Biochemist: Which surface does this 66-residue minibinder cover on its target, bacterial gamma-D-glutamyl-meso-diaminopimelate amidase?

Target: MDLNRNFPAANWKEGETVYRWNSAAEERDVVLLTGDKPGSEPETQALCQLIHRIQPAWVVSFHDPLACIEDPRHSELGEWLAQAFELPLVTSVGYETPGSFGSWCADLNLHCITAEFPPISSDEAQRKISLCDGKLAALAS

Starting binder: RDSPPFYVTDPNGISRLVAIFKRRDSDGNTFAVALLNPDGSIEIYYAKSMEEALRLLRRILEEYRR

Modelled complex:
Amino acid sequence: MDLNRNFPAANWKEGETVYRWNSAAEERDVVLLTGDKPGSEPETQALCQLIHRIQPAWVVSFHDPLACIEDPRHSELGEWLAQAFELPLVTSVGYETPGSFGSWCADLNLHCITAEFPPISSDEAQRKISLCDGKLAALAS
Amino acid sequence: RDSPPFYVTDPNGISRLVAIFKRRDSDGNTFAVALLNPDGSIEIYYAKSMEEALRLLRRILEEYRR
Repeated sequence: MDLNRNFPAANWKEGETVYRWNSAAEERDVVLLTGDKPGSEPETQALCQLIHRIQPAWVVSFHDPLACIEDPRHSELGEWLAQAFELPLVTSVGYETPGSFGSWCADLNLHCITAEFPPISSDEAQRKISLCDGKLAALAS
Repeated sequence: RDSPPFYVTDPNGISRLVAIFKRRDSDGNTFAVALLNPDGSIEIYYAKSMEEALRLLRRILEEYRR
């Protein structure tokens, strides 16, 4: 089950959804399970409760592998993150993500920026996070 | 329109979701870094600037839970 398909967004979909690699890997669509019902997982429930409790002005959520900063509002924060991470700024990733955190935030009119790191192996992802984290610290102001 | 969540997985296979929030009020702790644990608990660390929040994120990623 994938947490980023379990949020109780209006577009949540029971059963199976797809996660798509870029166009060069269309045959590698990954089937993701969405849970028994929207918000079924403890992690999803906890994050939703936190958002309702603190009422944030915005949230930055971290993902991979699309190698971009997705900011539907094309804000100054999105531009800053794109420069800091050396990633392109886009307003959409270009495919449907039913039950995603970003979809749920959009339902709430909550500004959610999604920071996507490049595609990498599981072990390599851990190493790149450490390197990107160091780069973040060096560039942040 | 998001990809799967970004997980930080330790050598024991425990994965965590990470996010940064900006709070609406200005009580001096304007930013929060949240680490979502597999048991549904959330660790929250407050920061006064985006730079501090990013440093906290780096430290969390290095320490996994604390």

Structural biologist: It pairs with a target strand and covers the neighbouring helices and loops. Every structure and binding outcome here is computed, not measured. Substituted residues are the binder's; their contact partners are the target's.

Biochemist: Phe21, on strand 1, nestles among Leu50, Ile51, Ile54, Pro56 and Val59; Ile42, on strand 3, touches Ala46 and Leu50. Suppose p.Phe21Glu/p.Ile42Leu is introduced?

Structural biologist: Predicted binding weakens greatly, and no reliable pose emerges. Burying a carboxylate in that hydrophobic pocket is a plausible cause, though Leu42 may contribute.

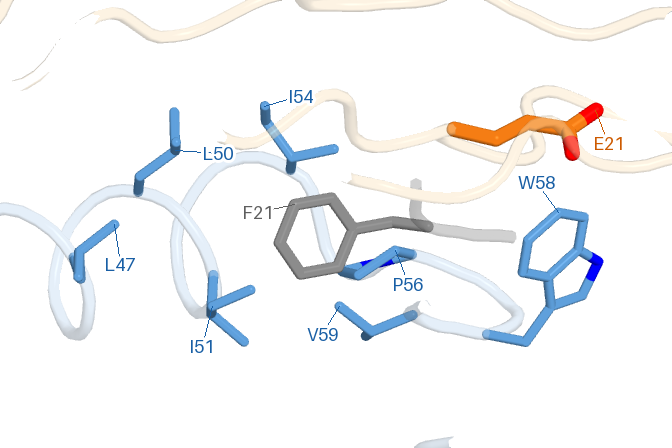
Here p.Phe21Glu appears with the old side chain gray, the new orange, and target residues, including Leu50 and Val59, blue. The close-ups each come from a single predicted structure, whose polar contacts are dashed; a bond that most other predictions lack is treated as absent in the text.

Biochemist: Loop residue Phe6 hydrogen-bonds to Phe62's backbone and touches His63, Asp64 and Phe117. Does p.Phe6Gly/p.Phe21Met improve recognition?

Structural biologist: Yes, predicted recognition improves, making this the working design. The pose shifts, Gly6 only grazes Asp64, and Met21 keeps most pocket contacts. Added flexibility at either position may ease the fit.

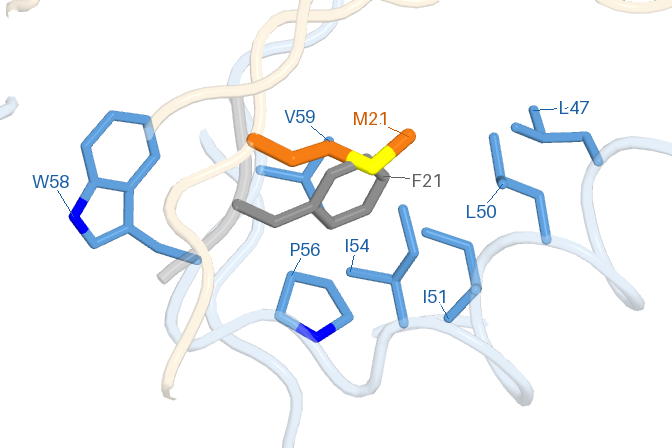
Binder p.Phe21Met appears with target Leu50, Ile51 and Val59.

Biochemist: Loop residue Pro5 now lacks steady contacts; Ile20 and Lys22 pair with the target strand around Trp58. True or false: p.Pro5Ile/p.Ile20Thr/p.Lys22Asn binds less well.

Structural biologist: True, far less well in the prediction, with no dependable pose. Polar Thr20 may cover target Trp58 and Phe62 poorly, but that is conjecture.

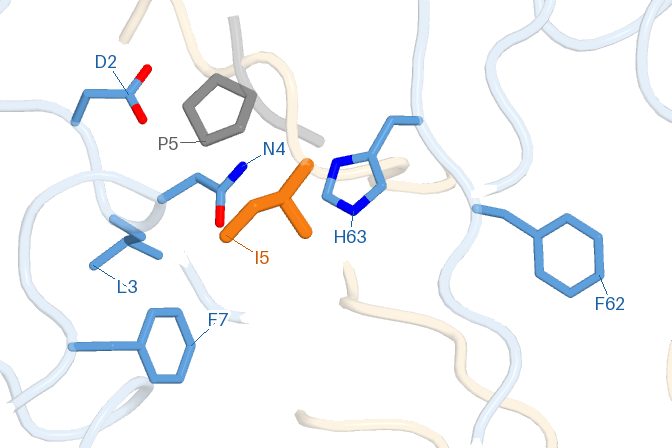
Binder p.Pro5Ile appears with target Leu3 and Asn4.

Biochemist: Loop residue Tyr7 touches Phe62 and His63; on the strands, Ala19 skims Ser61 and its neighbours, and Ile44 meets Leu50. How should p.Tyr7Phe/p.Ala19Val/p.Ile44Glu rank?

Structural biologist: Far higher in predicted binding, so it becomes the working design. Phe7 adds Phe117, Val19 rests against Leu47 and Ser61, and Glu44 salt-bridges Arg53. Fuller packing and charge pairing may both help. Two N-terminal links also appear: binder Arg1 to target Glu43, and binder Asp2 to target Met1.

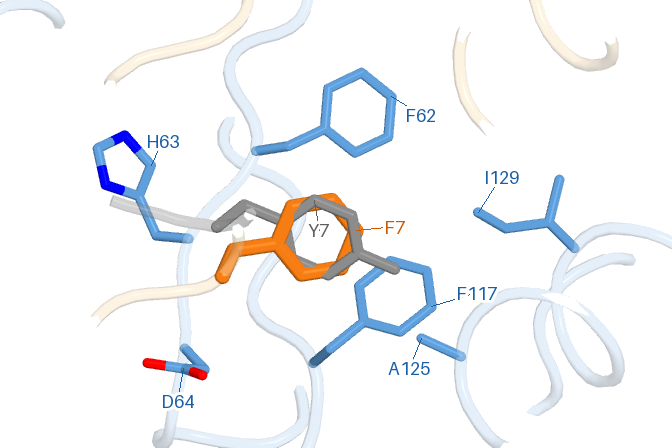
Binder p.Tyr7Phe appears with target Phe62, His63 and Phe117.

Biochemist: In the loop, Ser3 brushes Met1 and Val8 has no steady partner; helical Glu51 touches Leu136, near like-charged Asp133. What would p.Ser3Pro/p.Val8Leu/p.Glu51Arg do?

Structural biologist: Binding is expected to weaken. Pro3 reaches Trp21, Leu8 grazes Asp64, and Arg51 meets Leu136 and Ala137. Losing both N-terminal links may outweigh any relief from repulsion.

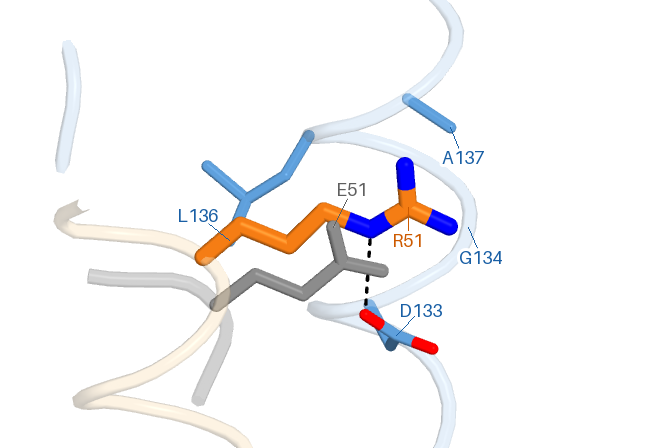
Binder p.Glu51Arg appears with target Asp133, Leu136 and Ala137.

Biochemist: Asp2 bonds to Met1 backbone to backbone. Does p.Asp2Asn/p.Ser3Pro improve recognition?

Structural biologist: No, modelled recognition worsens. Both new residues merely brush Val30, and the links disappear again. Proline, common to both variants, may redirect the loop.

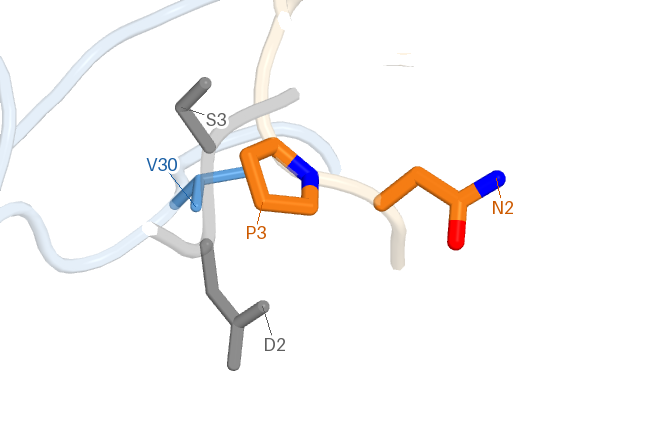
Binder p.Asp2Asn/p.Ser3Pro appears with target Val30, the old binder overlaid on the new pose.

Biochemist: Helical Leu61 touches Ala125 and Gln126, while Val8 remains unengaged. True or false: p.Val8Leu/p.Leu61Ile binds less well.

Structural biologist: True, as predicted here. Leu8 contacts Phe62, His63, Asp64 and Ile120; Ile61 meets Ile120 and Ile129. Accommodating them may cost more than it gains, since the N-terminal links break and binder Phe7 leaves Phe62.

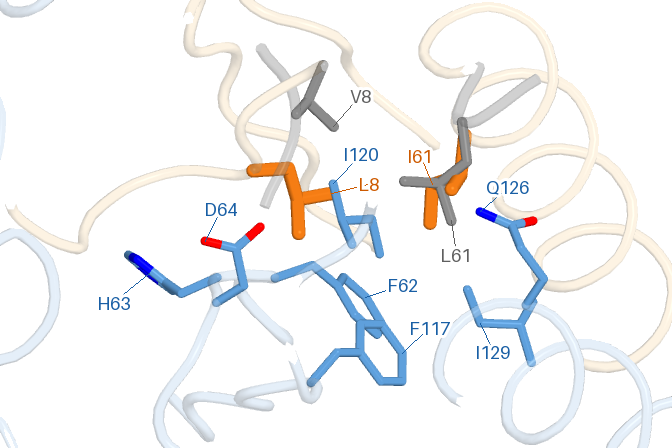
Binder p.Val8Leu/p.Leu61Ile appears with target Phe62, Ile120 and Ile129.

Biochemist: Arg1 salt-bridges Glu41 and Glu43, Lys22 pairs with Ala57 and Trp58, and helical Leu54 touches Ile129. Where does p.Arg1Lys/p.Lys22Pro/p.Leu54Phe rank?

Structural biologist: About level with the working design in predicted binding, so it is not kept. Lys1 disengages and Pro22, lacking an amide hydrogen, loses the strand bonds. Phe54 perhaps compensates by reaching Trp80, Phe85, Cys132 and Leu136.

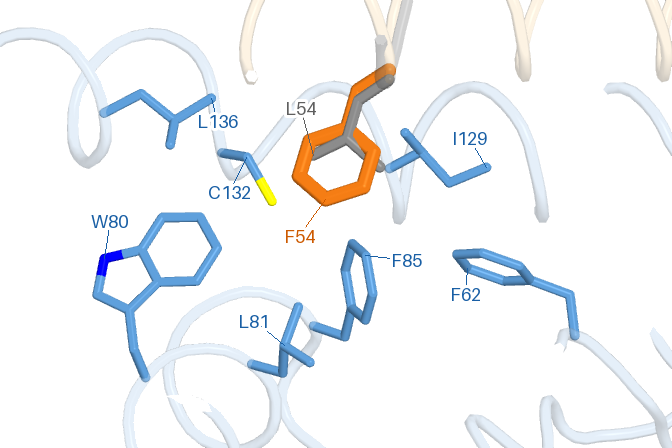
Binder p.Leu54Phe appears with target Trp80, Phe85 and Ile129.

Biochemist: Loop residue Arg24 hydrogen-bonds to the Gln55 and Pro56 backbones. Suppose it changes alongside Asp2 and Leu54, in p.Asp2Lys/p.Arg24Met/p.Leu54Trp?

Structural biologist: Predicted binding drops sharply. Trp54 finds Phe62, Phe85 and Leu136, but Lys2 and Met24 lose their predecessors' hydrogen bonds. Those losses, or tryptophan's bulk, could be responsible.

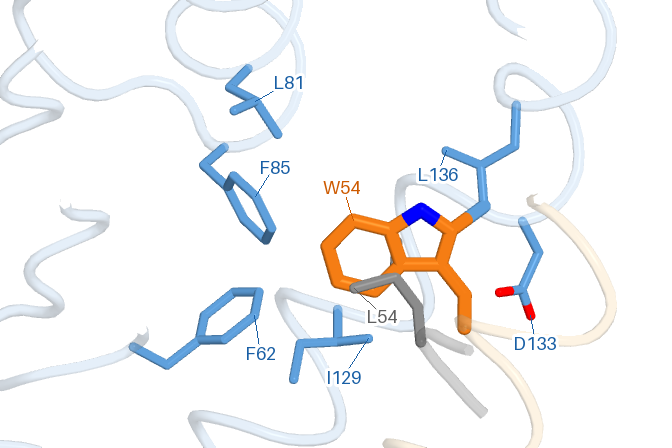
Binder p.Leu54Trp appears with target Phe62, Phe85 and Leu136.

Biochemist: Loop residue Thr9 has no lasting contact; Phe31, on strand 2, leans on Trp58. Does p.Thr9Arg/p.Phe31Tyr improve recognition?

Structural biologist: No, computed recognition worsens. Arg9 stays unengaged and Tyr31 keeps Trp58, so local contacts offer no explanation, although the N-terminal links vanish.

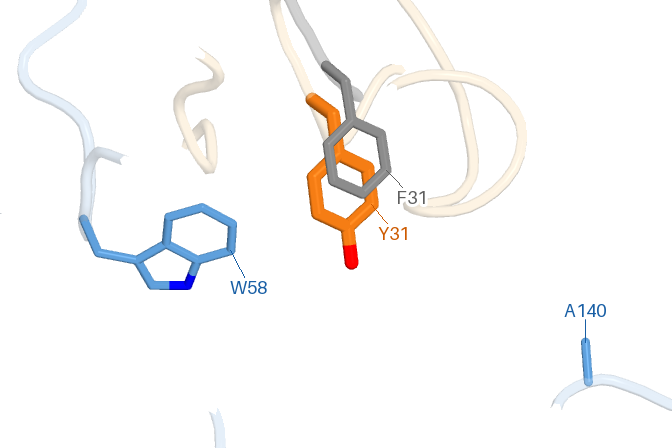
Binder p.Phe31Tyr appears with target Trp58 and Ala140.

Biochemist: Helical Met50 touches Trp58 and Leu136, and Arg24 retains its hydrogen bonds. True or false: p.Arg24Val/p.Met50Phe binds less well.

Structural biologist: True, predicted binding falls. Phe50 adds Leu81, but Val24 keeps only Ala57. Valine's side chain cannot donate hydrogen bonds, which may account for some of the loss.

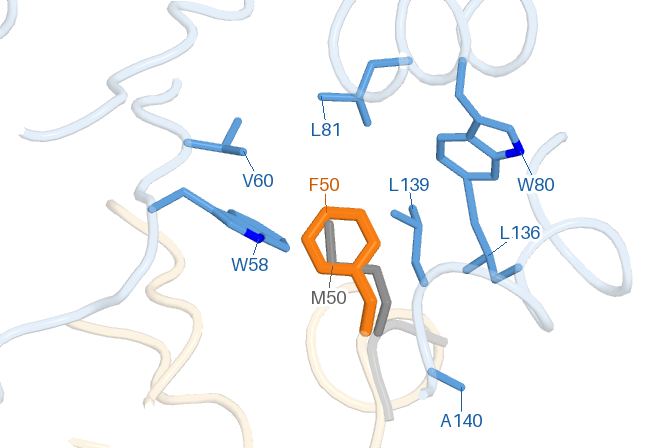
Binder p.Met50Phe appears with target Trp58, Leu81 and Leu136.

Biochemist: With Ser3 beside Met1, Met50 on Trp58 and Leu54 on Ile129, how should p.Ser3Lys/p.Met50Val/p.Leu54Ile rank?

Structural biologist: Far below the working design, by prediction. Lys3 salt-bridges Asp64, while Val50 and Ile54 trade the former partners for Trp80. Beta-branched residues may suit this helix poorly.

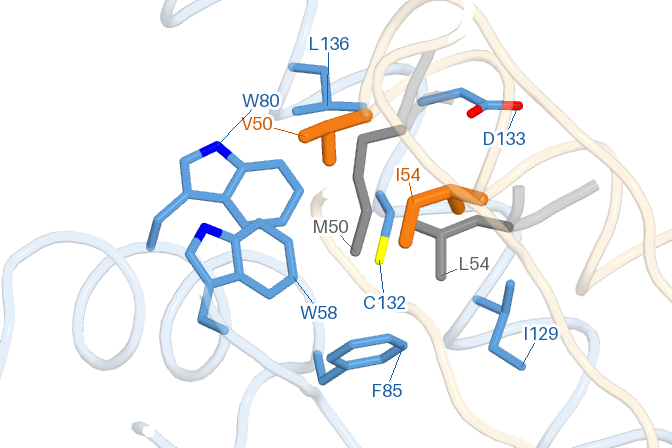
Binder p.Met50Val/p.Leu54Ile appears with target Trp58, Trp80 and Ile129.

Biochemist: Terminal Arg66 salt-bridges Asp64 and bonds to Ile120's backbone; Leu61 lies against Gln126. What would p.Leu61Ile/p.Arg66Gln do?

Structural biologist: Little change is predicted, and the working design stays. Ile61 contacts Ser122 and Gln126, while Gln66 hardly engages. Binder Arg65 takes over the Asp64 bridge, possibly compensating.

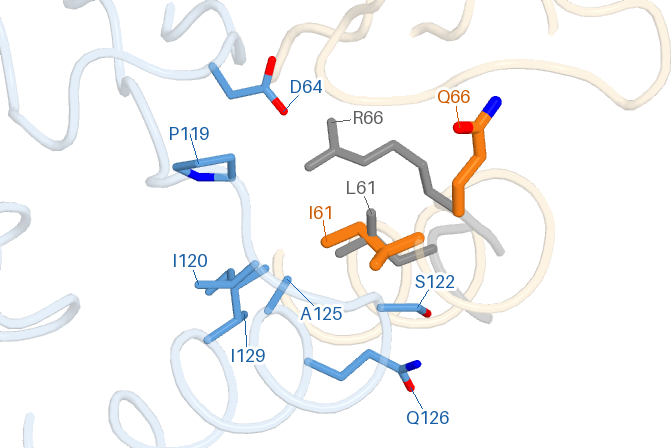
Binder p.Leu61Ile/p.Arg66Gln appears with target Asp64, Ser122 and Gln126.

Biochemist: Leu36, on strand 2, touches Glu43 and Leu47, and Arg66 still holds Asp64. Does p.Leu36Arg/p.Arg66Tyr improve recognition?

Structural biologist: No, predicted recognition is much worse. The pose shifts; Arg36 salt-bridges Glu43 but leaves Leu47, and Tyr66 finds no steady partner. The new bridge apparently cannot repay those losses.

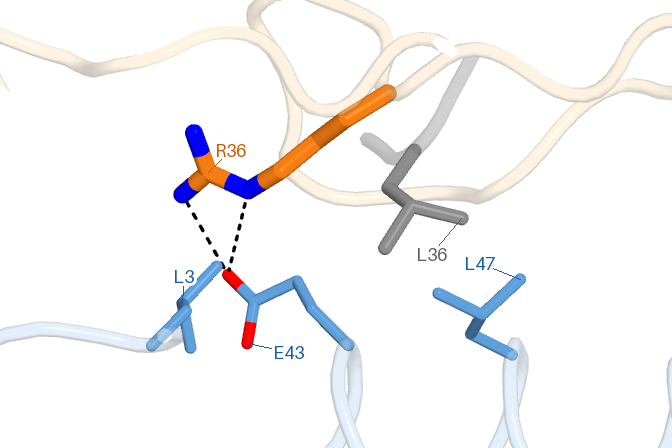
Binder p.Leu36Arg appears with target Leu3, Glu43 and Leu47.

Biochemist: On the helix, Glu52 lacks a regular partner and Glu62 skims Gln126. True or false: p.Glu52Asp/p.Glu62Arg binds less well.

Structural biologist: False; modelled binding is about equal, and the variant is not adopted. Asp52 remains free and Arg62 skims Gln126, suggesting both positions are peripheral.

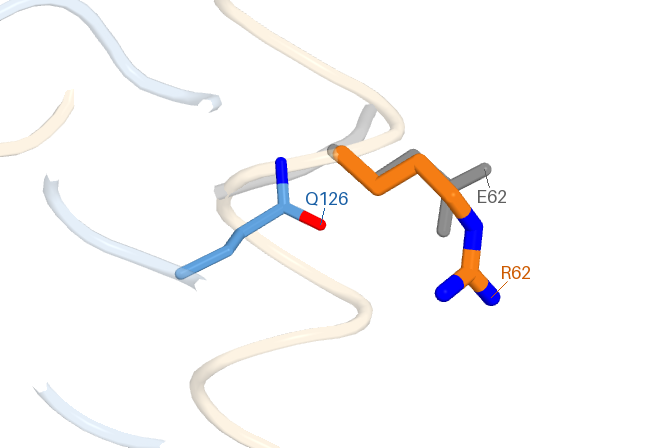
Binder p.Glu62Arg appears with target Gln126.

Biochemist: Given Glu44's bridge to Arg53, Met50's contact with Trp58 and Glu62's light touch, where does p.Glu44Gln/p.Met50Ile/p.Glu62Leu rank?

Structural biologist: Far lower in computed binding. Gln44 loses the bridge, Ile50 swaps Trp58 for Trp80, and Leu62 settles on Gln126. Lost charge pairing and beta-branching are both suspects.

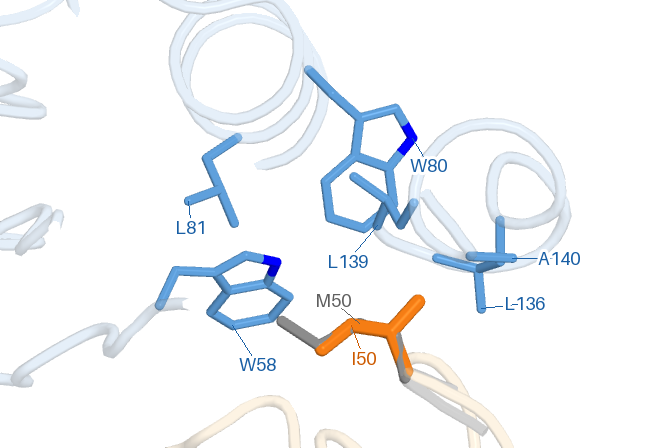
Binder p.Met50Ile appears with target Trp58, Trp80 and Leu136.

Biochemist: Loop residue Ser15 has no stable contact, while Leu36 touches Glu43 and Leu47. Suppose p.Ser15Gln/p.Leu36Val is introduced?

Structural biologist: Predicted binding improves, and this becomes the working design. Gln15 hydrogen-bonds to the Met1 and Leu3 backbones, and Val36 keeps Glu43. The pose shifts and both earlier N-terminal links go; glutamine's longer reach may supply a replacement anchor.

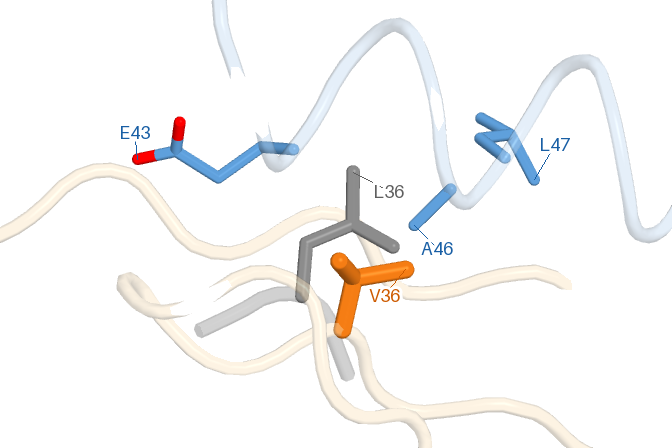
Binder p.Leu36Val appears with target Glu43, Ala46 and Leu47.

Biochemist: Which design is best overall?

Structural biologist: That one, carrying p.Phe6Gly/p.Tyr7Phe/p.Ser15Gln/p.Ala19Val/p.Phe21Met/p.Leu36Val/p.Ile44Glu. It is predicted to bind far better than the start, with a confidently modelled interface.

Final binder: RDSPPGFVTDPNGIQRLVVIMKRRDSDGNTFAVALVNPDGSIEEYYAKSMEEALRLLRRILEEYRR

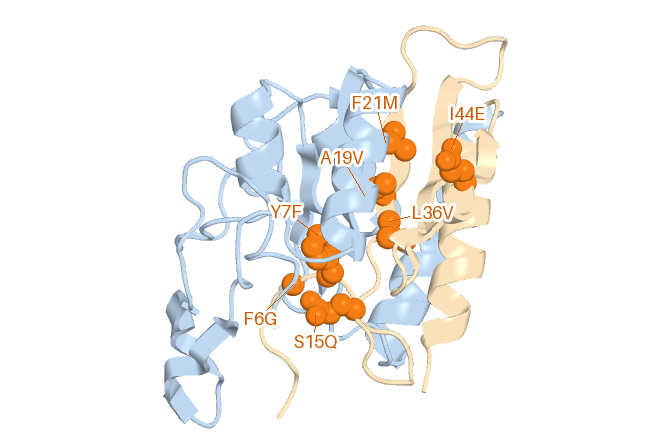
The final complex shows the target pale blue, the binder pale orange, and side chains differing from the start as orange spheres.

Biochemist: So what does this target want from a binder?

Structural biologist: The predictions favor binder residues 18 to 22 paired along the target strand, with hydrophobic Val19 against Leu47, Ile20 over Trp58 and Phe62, and Met21 in the pocket around Leu50. Nearby, they favor flexible Gly6, aromatic Phe7 by target His63, acidic Glu44 facing target Arg53, and the donors Gln15 and Arg24 reaching target backbone. On the binder helix, Met50 and Leu54 cover another hydrophobic patch.

They disfavor variants with charge at binder position 21 or 36, proline at 3, leucine at 8, or beta-branching at 50. Because substitutions always come in groups here, each individual preference remains an inference.